# Nanobody variants against a KTSC domain-containing protein

The target is a KTSC domain-containing protein from Thermoactinomycetaceae.

Target sequence: MHIRFQTPHQYVFIHENVKHLLLVWNKEAARQLYVVEEKEDGLELRYPGETYTEVVLDQVEPVFFRQLQTEDGMESVVLGATFPYRDRLIGMYYNRENPAGYPYFFEIEDGDLKDIPDEEYEEVARTFLTEYPEYVEEVHEG

Starting nanobody, numbered sequentially along the chain: QVQLVESGGGLVQVGGSLRLSCVVSGSSFEIAVIGWYRQAPGKRREMVADISVLGNTKYAGSVKGRFTISRDNAKKTSYLQMNNVKPEDTGVYYCRLRGRYGYWGQGTQVTVSS

Modelled complex:
């Protein structure tokens, strides 16, 4: 009998104003979701149950990872947070290898990402930085 | 149309000080990461300093403690304060705006003389 243990990839993201931890075992194609609860003496992970997990993952998993062509080459970015903008759902994406870098924004619609038009993009980004600045710190520190 | 205009370069003596400015027009400055880069003759362009959208700074080891990057979002301007300059600081200094799209200024020459 051969037993191999692999540490999962760990992703922290904020969706519907709830902080989550997603564990991913790529070779096993397995996922586990926890809600991260801040307590006075530390952080607690709570398994939110199968129904909650399926609902959240149905919303975010199709759009969780994205490859971007930038002037510096290809960047692999991951969902750090979602937030509302004028009744639209926006995703904030970041490069884990450069967490102090620029946060990218896309509209999430029907399990897909849409480019935000140039004329709206600055206001979307400003909305995020004004109303949700703590999300940037939580993602970059975590 | 996005434009980045660097200014404040020139001749400075070893040990002296110089302040570079980068004025940005045609973009939302406050939502971008601003960087200063430099290129000496015959060398590759290198990062000197970065300042994030939240104001966190990062410096190349060769300038840490001597150079200070800052930003003034109301004036859409970044500054690079260069103190205690050395001959190896000679080069063309470029401002870079990193947002949805990336932009470079045309550069300003800094020459350190003994």
């Amino acid at each position: 009998m051969h037993i191999r243990f692999q540490t999962p990839h760990q992703y922290v993201f904020i969706h519907e104003n709830v902080k989550h931890l997603l564990l991913v075992w790529n070779k096993e194609a397995a996922r586990q979701l926890y809600v991260v609860e801040e307590k006075e003496d530390g952080l607690e992970l709570r398994y939110p149950g199968e129904t909650y997990t399926e609902v959240v993952l149905d919303q975010v998993e199709p759009v969780f990872f994205r490859q971007l062509q930038t002037e510096d080459g290809m960047e692999s970015v991951v969902l750090g947070a979602t937030f509302p903008y004028r009744d639209r759902l926006i995703g904030m994406y970041y490069n884990r290898e450069n967490p102090a870098g620029y946060p990218y924004f896309f509209e999430i619609e029907d399990g897909d990402l849409k480019d935000i038009p140039d004329e709206e993009y600055e206001e979307v980004a400003r909305t995020f930085l004004t109303e949700y600045p703590e999300y940037v710190e939580e993602v970059h520190e975590g | 149309q996005v434009q980045l205009v660097e200014s404040g370069g020139g001749l400075v003596q070893v040990g002296g000080s110089l302040r570079l400015s980068c004025v940005v027009s045609g973009s939302s400055f406050e939502i971008a990461v601003i960087g200063w880069y430099r290129q000496a003759p015959g060398k590759r362009r290198e990062m000197v300093a970065d300042i994030s959208v939240l104001g966190n700074t990062k410096y190349a080891g060769s300038v840490k403690g001597r150079f200070t990057i800052s930003r003034d979002n109301a004036k859409k301007t970044s500054y690079l304060q260069m103190n205690n300059v050395k001959p190896e600081d000679t080069g063309v200094y470029y401002c870079r705006l990193r947002g949805r799209y990336g932009y470079w200024g045309q550069g300003t020459q800094v020459t350190v003389s003994s």

All structures and binding effects described here are computed, not measured.

## 1. Positions 28 and 100

Changing the binder's S to I at position 28 and R to D at position 100 gives a large predicted loss, with no reliable pose. In the template, initially the starting design, S28 hydrogen-bonds to target E122 and R126. Binder R100 forms a salt bridge with target D118, hydrogen-bonds to the I116 backbone and rests against Y121. Isoleucine lacks a hydroxyl, and aspartate could repel D118.

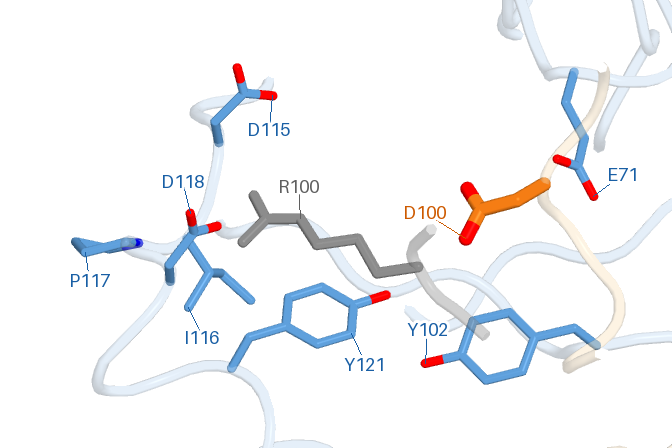
R to D at position 100, overlaid on the earlier pose near target I116, D118 and Y121, with the old side chain gray, the new orange and target residues blue. Each close-up shows one of several predicted models, with close polar atoms joined by dashes; the text counts only contacts that most of the models share.

## 2. Positions 27, 28 and 52

S to D at position 27, S to H at 28 and S to L at 52 are predicted to weaken binding greatly. No dependable pose emerges. Template S27 only grazes target E122, and S52 target A100. Added negative charge near E122 or disruption of the S28 hydrogen bonds may contribute.

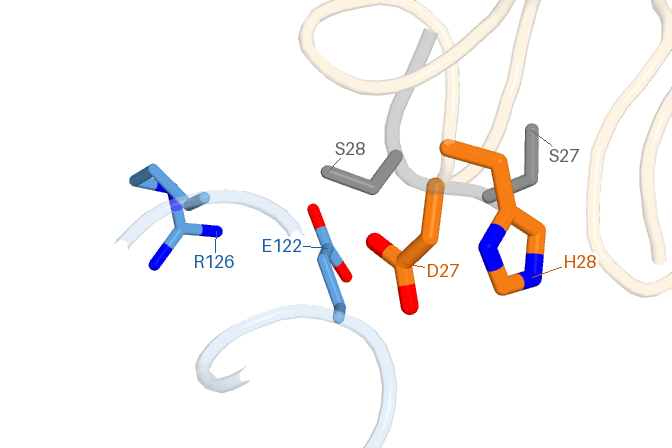
S to H at position 28 and S to D at 27, with target E122 and R126.

## 3. Positions 54 and 102

L to Y at position 54 with G to A at 102 yields a predicted gain and becomes the template. In CDR2, L54 contacts target V136, whereas Y54 also reaches P103, L129 and H140, suggesting that a ring covers this largely nonpolar patch better. In CDR3, A102 packs against target E71, which glycine scarcely reached. Binder R96 loses its salt bridge to E71, while R98 gains contacts with target E71, E75 and Y104. Neither change can be credited alone.

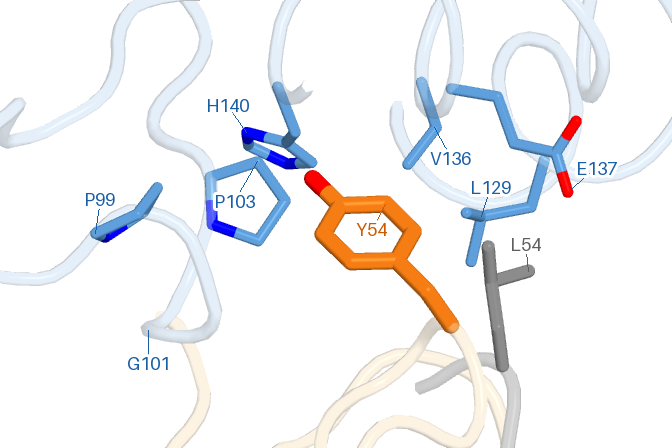
L to Y at position 54, with target P103, L129, V136 and H140.

## 4. Positions 96 and 99

With R to N at position 96 and G to R at 99, the variant is expected to be a far weaker binder. Its placement is uncertain. Asparagine cannot keep the R96 salt bridge to target D72, and arginine may crowd the spot where G99 brushes target Y102.

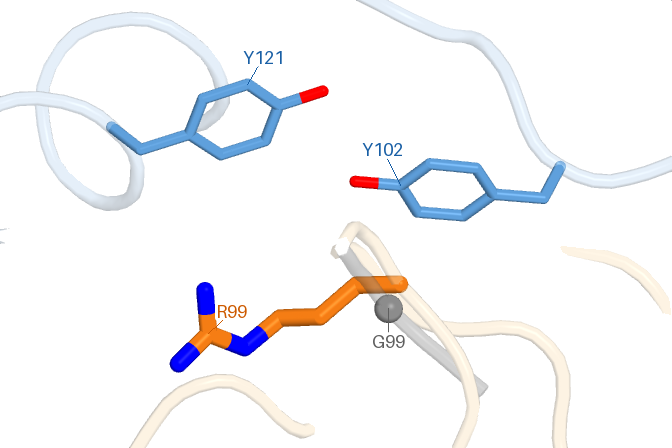
G to R at position 99, with target Y102 and Y121.

## 5. Positions 28, 54 and 100

A large predicted loss follows S to L at position 28, S in place of Y at 54 and R to Y at 100. The pose is unresolved, but the changes remove a hydroxyl near target E122 and R126, the ring against L129 and V136, and the charge paired with D118.

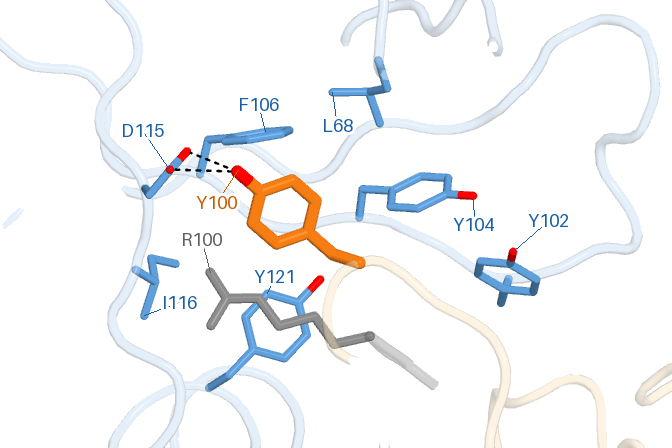
R to Y at position 100, with target Y102, I116 and Y121.

## 6. Positions 28, 52 and 101

S to W at position 28, S to M at 52 and Y to H at 101 are predicted to weaken binding. W28 touches target Y121 and has a backbone hydrogen bond to E122, but lacks serine's bond to R126. M52 extends from target A100 to G101, while H101 loses tyrosine's hydrogen bond to target D118. Binder I31 and R98 also lose some packing. The added bulk apparently fails to compensate.

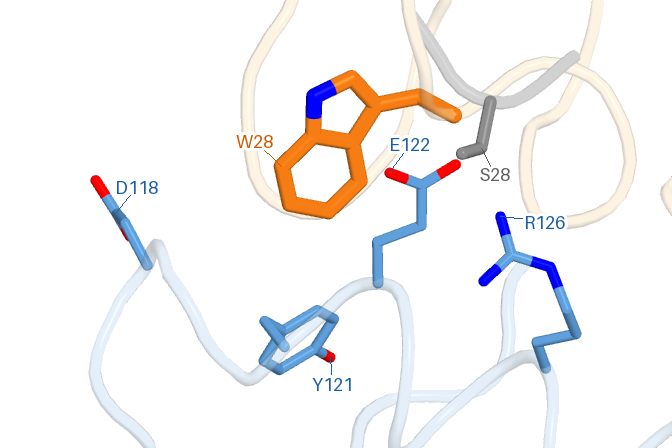
S to W at position 28, with target Y121, E122 and R126.

## 7. Positions 54 and 100

Y to F at position 54 and R to L at 100 produce a large predicted loss, without a credible pose. Phenylalanine keeps the ring, whereas leucine can bond to neither target D118 nor the I116 backbone. Losing arginine is the likelier cause, although the missing tyrosine hydroxyl may matter too.

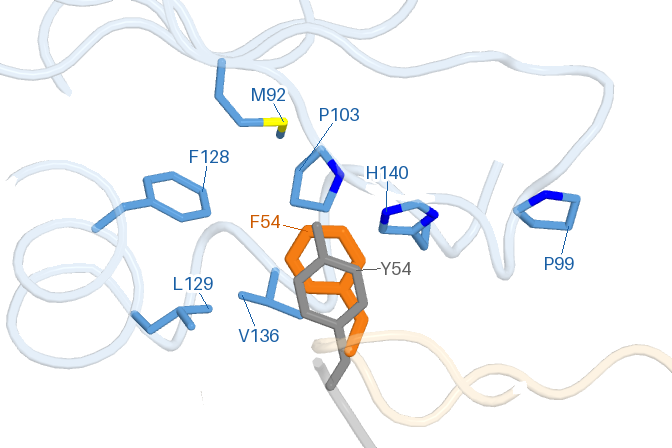
Y to F at position 54, with target P103, L129, V136 and H140.

## 8. Positions 33, 54 and 98

V to M at position 33, Y to N at 54 and R to V at 98 are expected to make a much weaker binder. No arrangement is well supported. Methionine may crowd target G101 and Y102, where V33 sits. Asparagine offers less nonpolar surface than Y54, and valine cannot reproduce the R98 salt bridges to target D72 and E75.

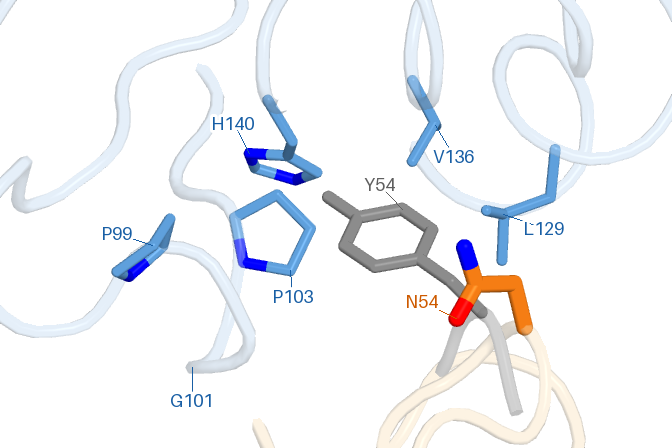
Y to N at position 54, overlaid on the earlier pose near target P103, L129 and V136.

## 9. Positions 31 and 101

Combining I to L at position 31 with Y to I at 101 brings a predicted loss. L31 retains E122, A125 and R126 on the target helix but loses L129, perhaps because it branches differently. I101 gives up the hydrogen bond and packing with target D118, and binder R98 no longer packs against target E71 or Y104.

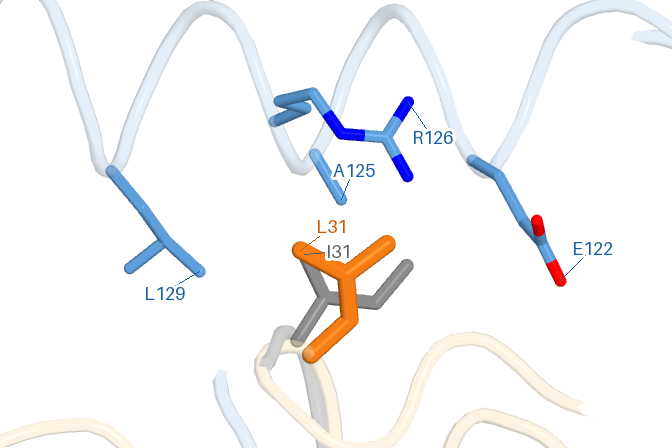
I to L at position 31, with target E122, A125, R126 and L129.

## 10. Positions 98 and 102

R to W at position 98 and A to K at 102 are predicted to weaken binding sharply. W98 lies against target Y102, abandoning arginine's contacts with E71, D72, E75 and Y104. K102 trades packing against E71 for a salt bridge to E75, which seems a poor substitute for that network.

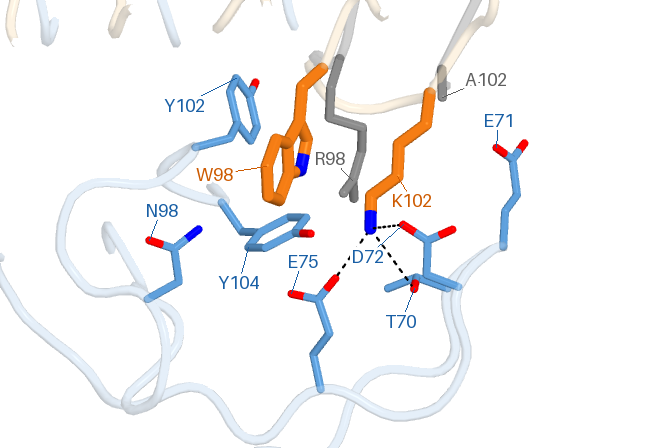
R to W at position 98 and A to K at 102, with target E71, D72, E75 and Y102.

## 11. Positions 56 and 98

N to V at position 56 and R to K at 98 are predicted to strengthen binding, and both enter the template. V56 contacts target A100, as asparagine did. K98 preserves the positive charge near the acidic loop, yet only skims target D72, Y102 and Y104. The contacts do not explain the gain.

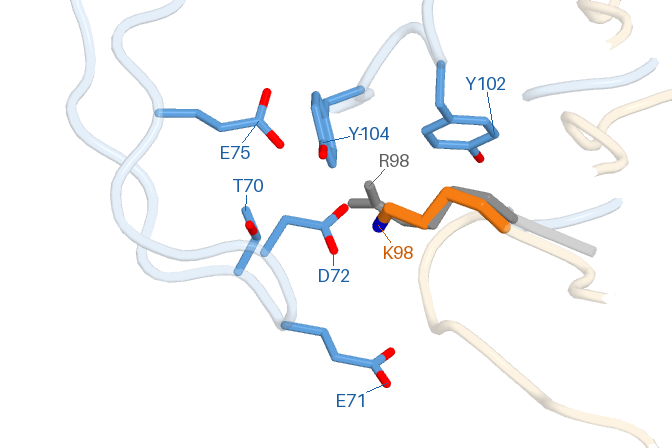
R to K at position 98, with target D72, Y102 and Y104.

## 12. Positions 31, 33 and 100

I to R at position 31, V to S at 33 and R to N at 100 cause a large predicted loss. No trustworthy pose remains. Arginine could repel target R126 where I31 packs, serine offers less nonpolar surface to target Y102, and asparagine cannot form the D118 salt bridge.

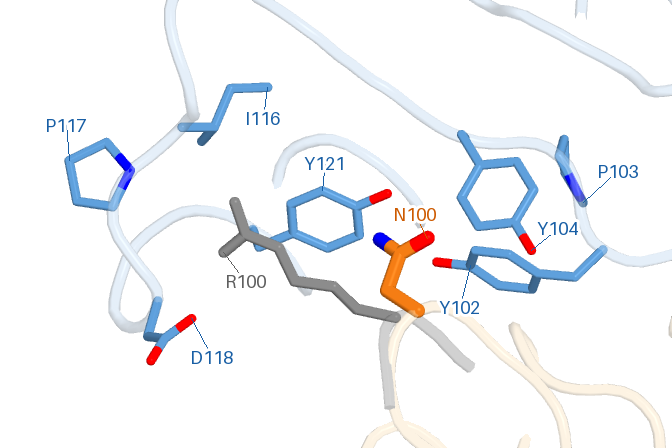
R to N at position 100, overlaid on the earlier pose near target I116, D118 and Y121.

## 13. Positions 100, 101 and 102

The variant carrying R to Y at position 100, Y to N at 101 and A to K at 102 is expected to be a far weaker binder. It cannot be placed reliably. Template R100 and Y101 both engage target D118, and A102 contacts E71, so the changes probably disturb neighbouring anchors together.

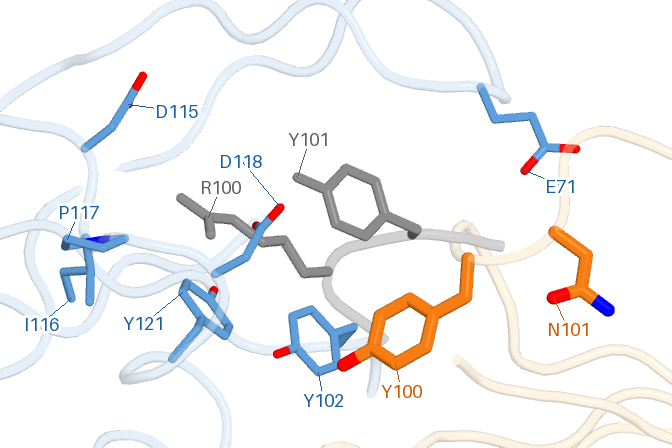
R to Y at position 100 and Y to N at 101, overlaid on the earlier pose near target E71 and D118.

## 14. Positions 27 and 99

S to L at position 27 and G to Q at 99 give a predicted loss. L27 packs against target E122 and Q99 against target Y102, where the original residues made only glancing contact. These added contacts leave the loss unexplained.

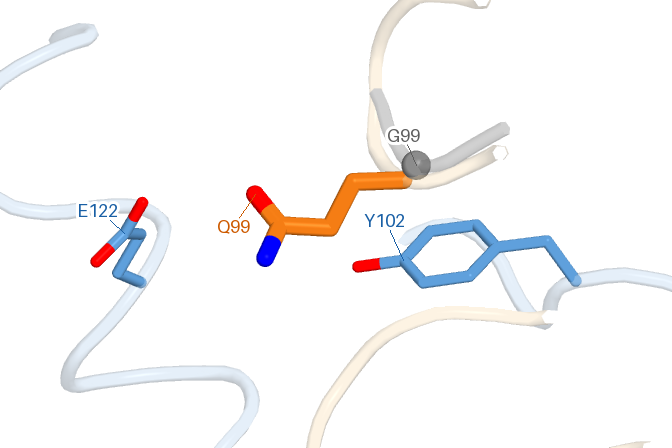
G to Q at position 99, with target Y102 and E122.

## 15. Positions 27 and 99

S to N at position 27 with G to F at 99 is predicted to weaken binding. N27, like serine, hardly meets target E122. F99 reaches target Y121 and E122, while binder S28 loses its hydrogen bond to E122, suggesting that the ring intrudes on the CDR1 contact.

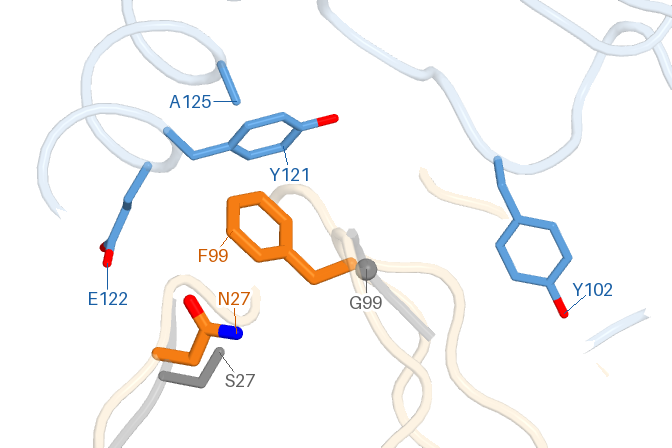
G to F at position 99 and S to N at 27, with target Y121 and E122.

## 16. Positions 29, 31 and 99

F to L at position 29, I to V at 31 and G to S at 99 deliver a predicted gain and form the new template. Neither residue at 29 contacts the target consistently, and V31 keeps isoleucine's helix contacts. S99 and binder V53 now pack against target Y102, and K98 against Y104, although V56 leaves A100. Closer packing around Y102 may help, but no change is tested alone.

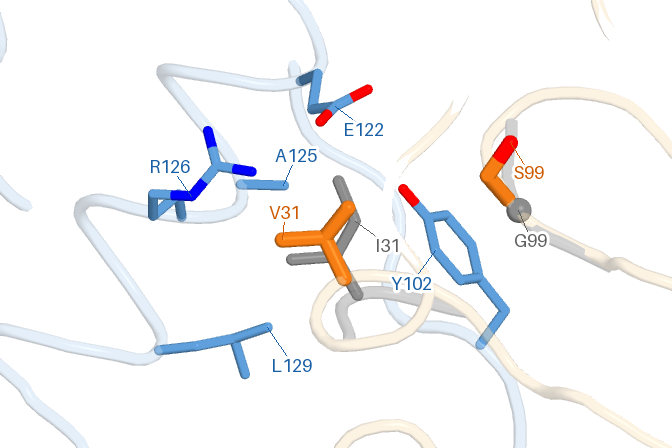
I to V at position 31 and G to S at 99, with target Y102, A125 and L129.

## 17. Positions 54 and 100

Y to H at position 54 and R to D at 100 result in a large predicted loss, leaving the pose undetermined. Histidine is smaller and more polar than the tyrosine covering target P103, L129 and V136, and aspartate again reverses the charge facing D118.

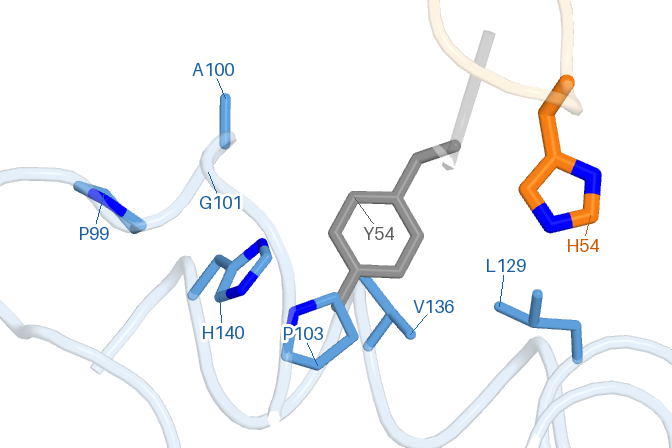
Y to H at position 54, overlaid on the earlier pose near target P103, L129 and V136.

## Final design and target preferences

Variant 16 is the best overall, with a confidently modelled interface and far stronger predicted binding than the start. It carries L29, V31, Y54, V56, K98, S99 and A102.

Final sequence: QVQLVESGGGLVQVGGSLRLSCVVSGSSLEVAVIGWYRQAPGKRREMVADISVYGVTKYAGSVKGRFTISRDNAKKTSYLQMNNVKPEDTGVYYCRLKSRYAYWGQGTQVTVSS

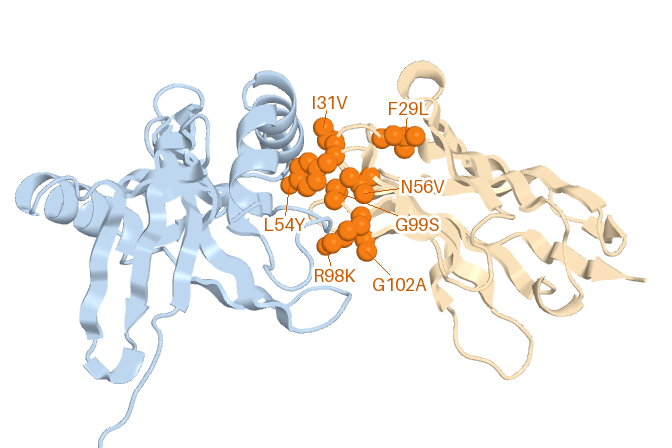
The final complex, with the target pale blue, the binder pale orange and side chains differing from the start as orange spheres.

The predictions favor binder R100 and Y101 against target D118, and Y54 across target P103, L129, V136 and H140. Every variant replacing one of these fares worse, though always alongside other changes.

Along the target's E122–L129 helix, the favored binder has a hydroxyl at S28, a negative charge at E30 for R126, and valine or isoleucine at 31. Binder V33 and V53 provide compact nonpolar packing against target Y102. Positive charges at binder positions 96 and 98 suit target E71 and D72, with small residues at 99 and 102.

The predictions argue against bulk at binder positions 27, 28 and 99, and against removing the positive charges in CDR3, even when new contacts appear in exchange.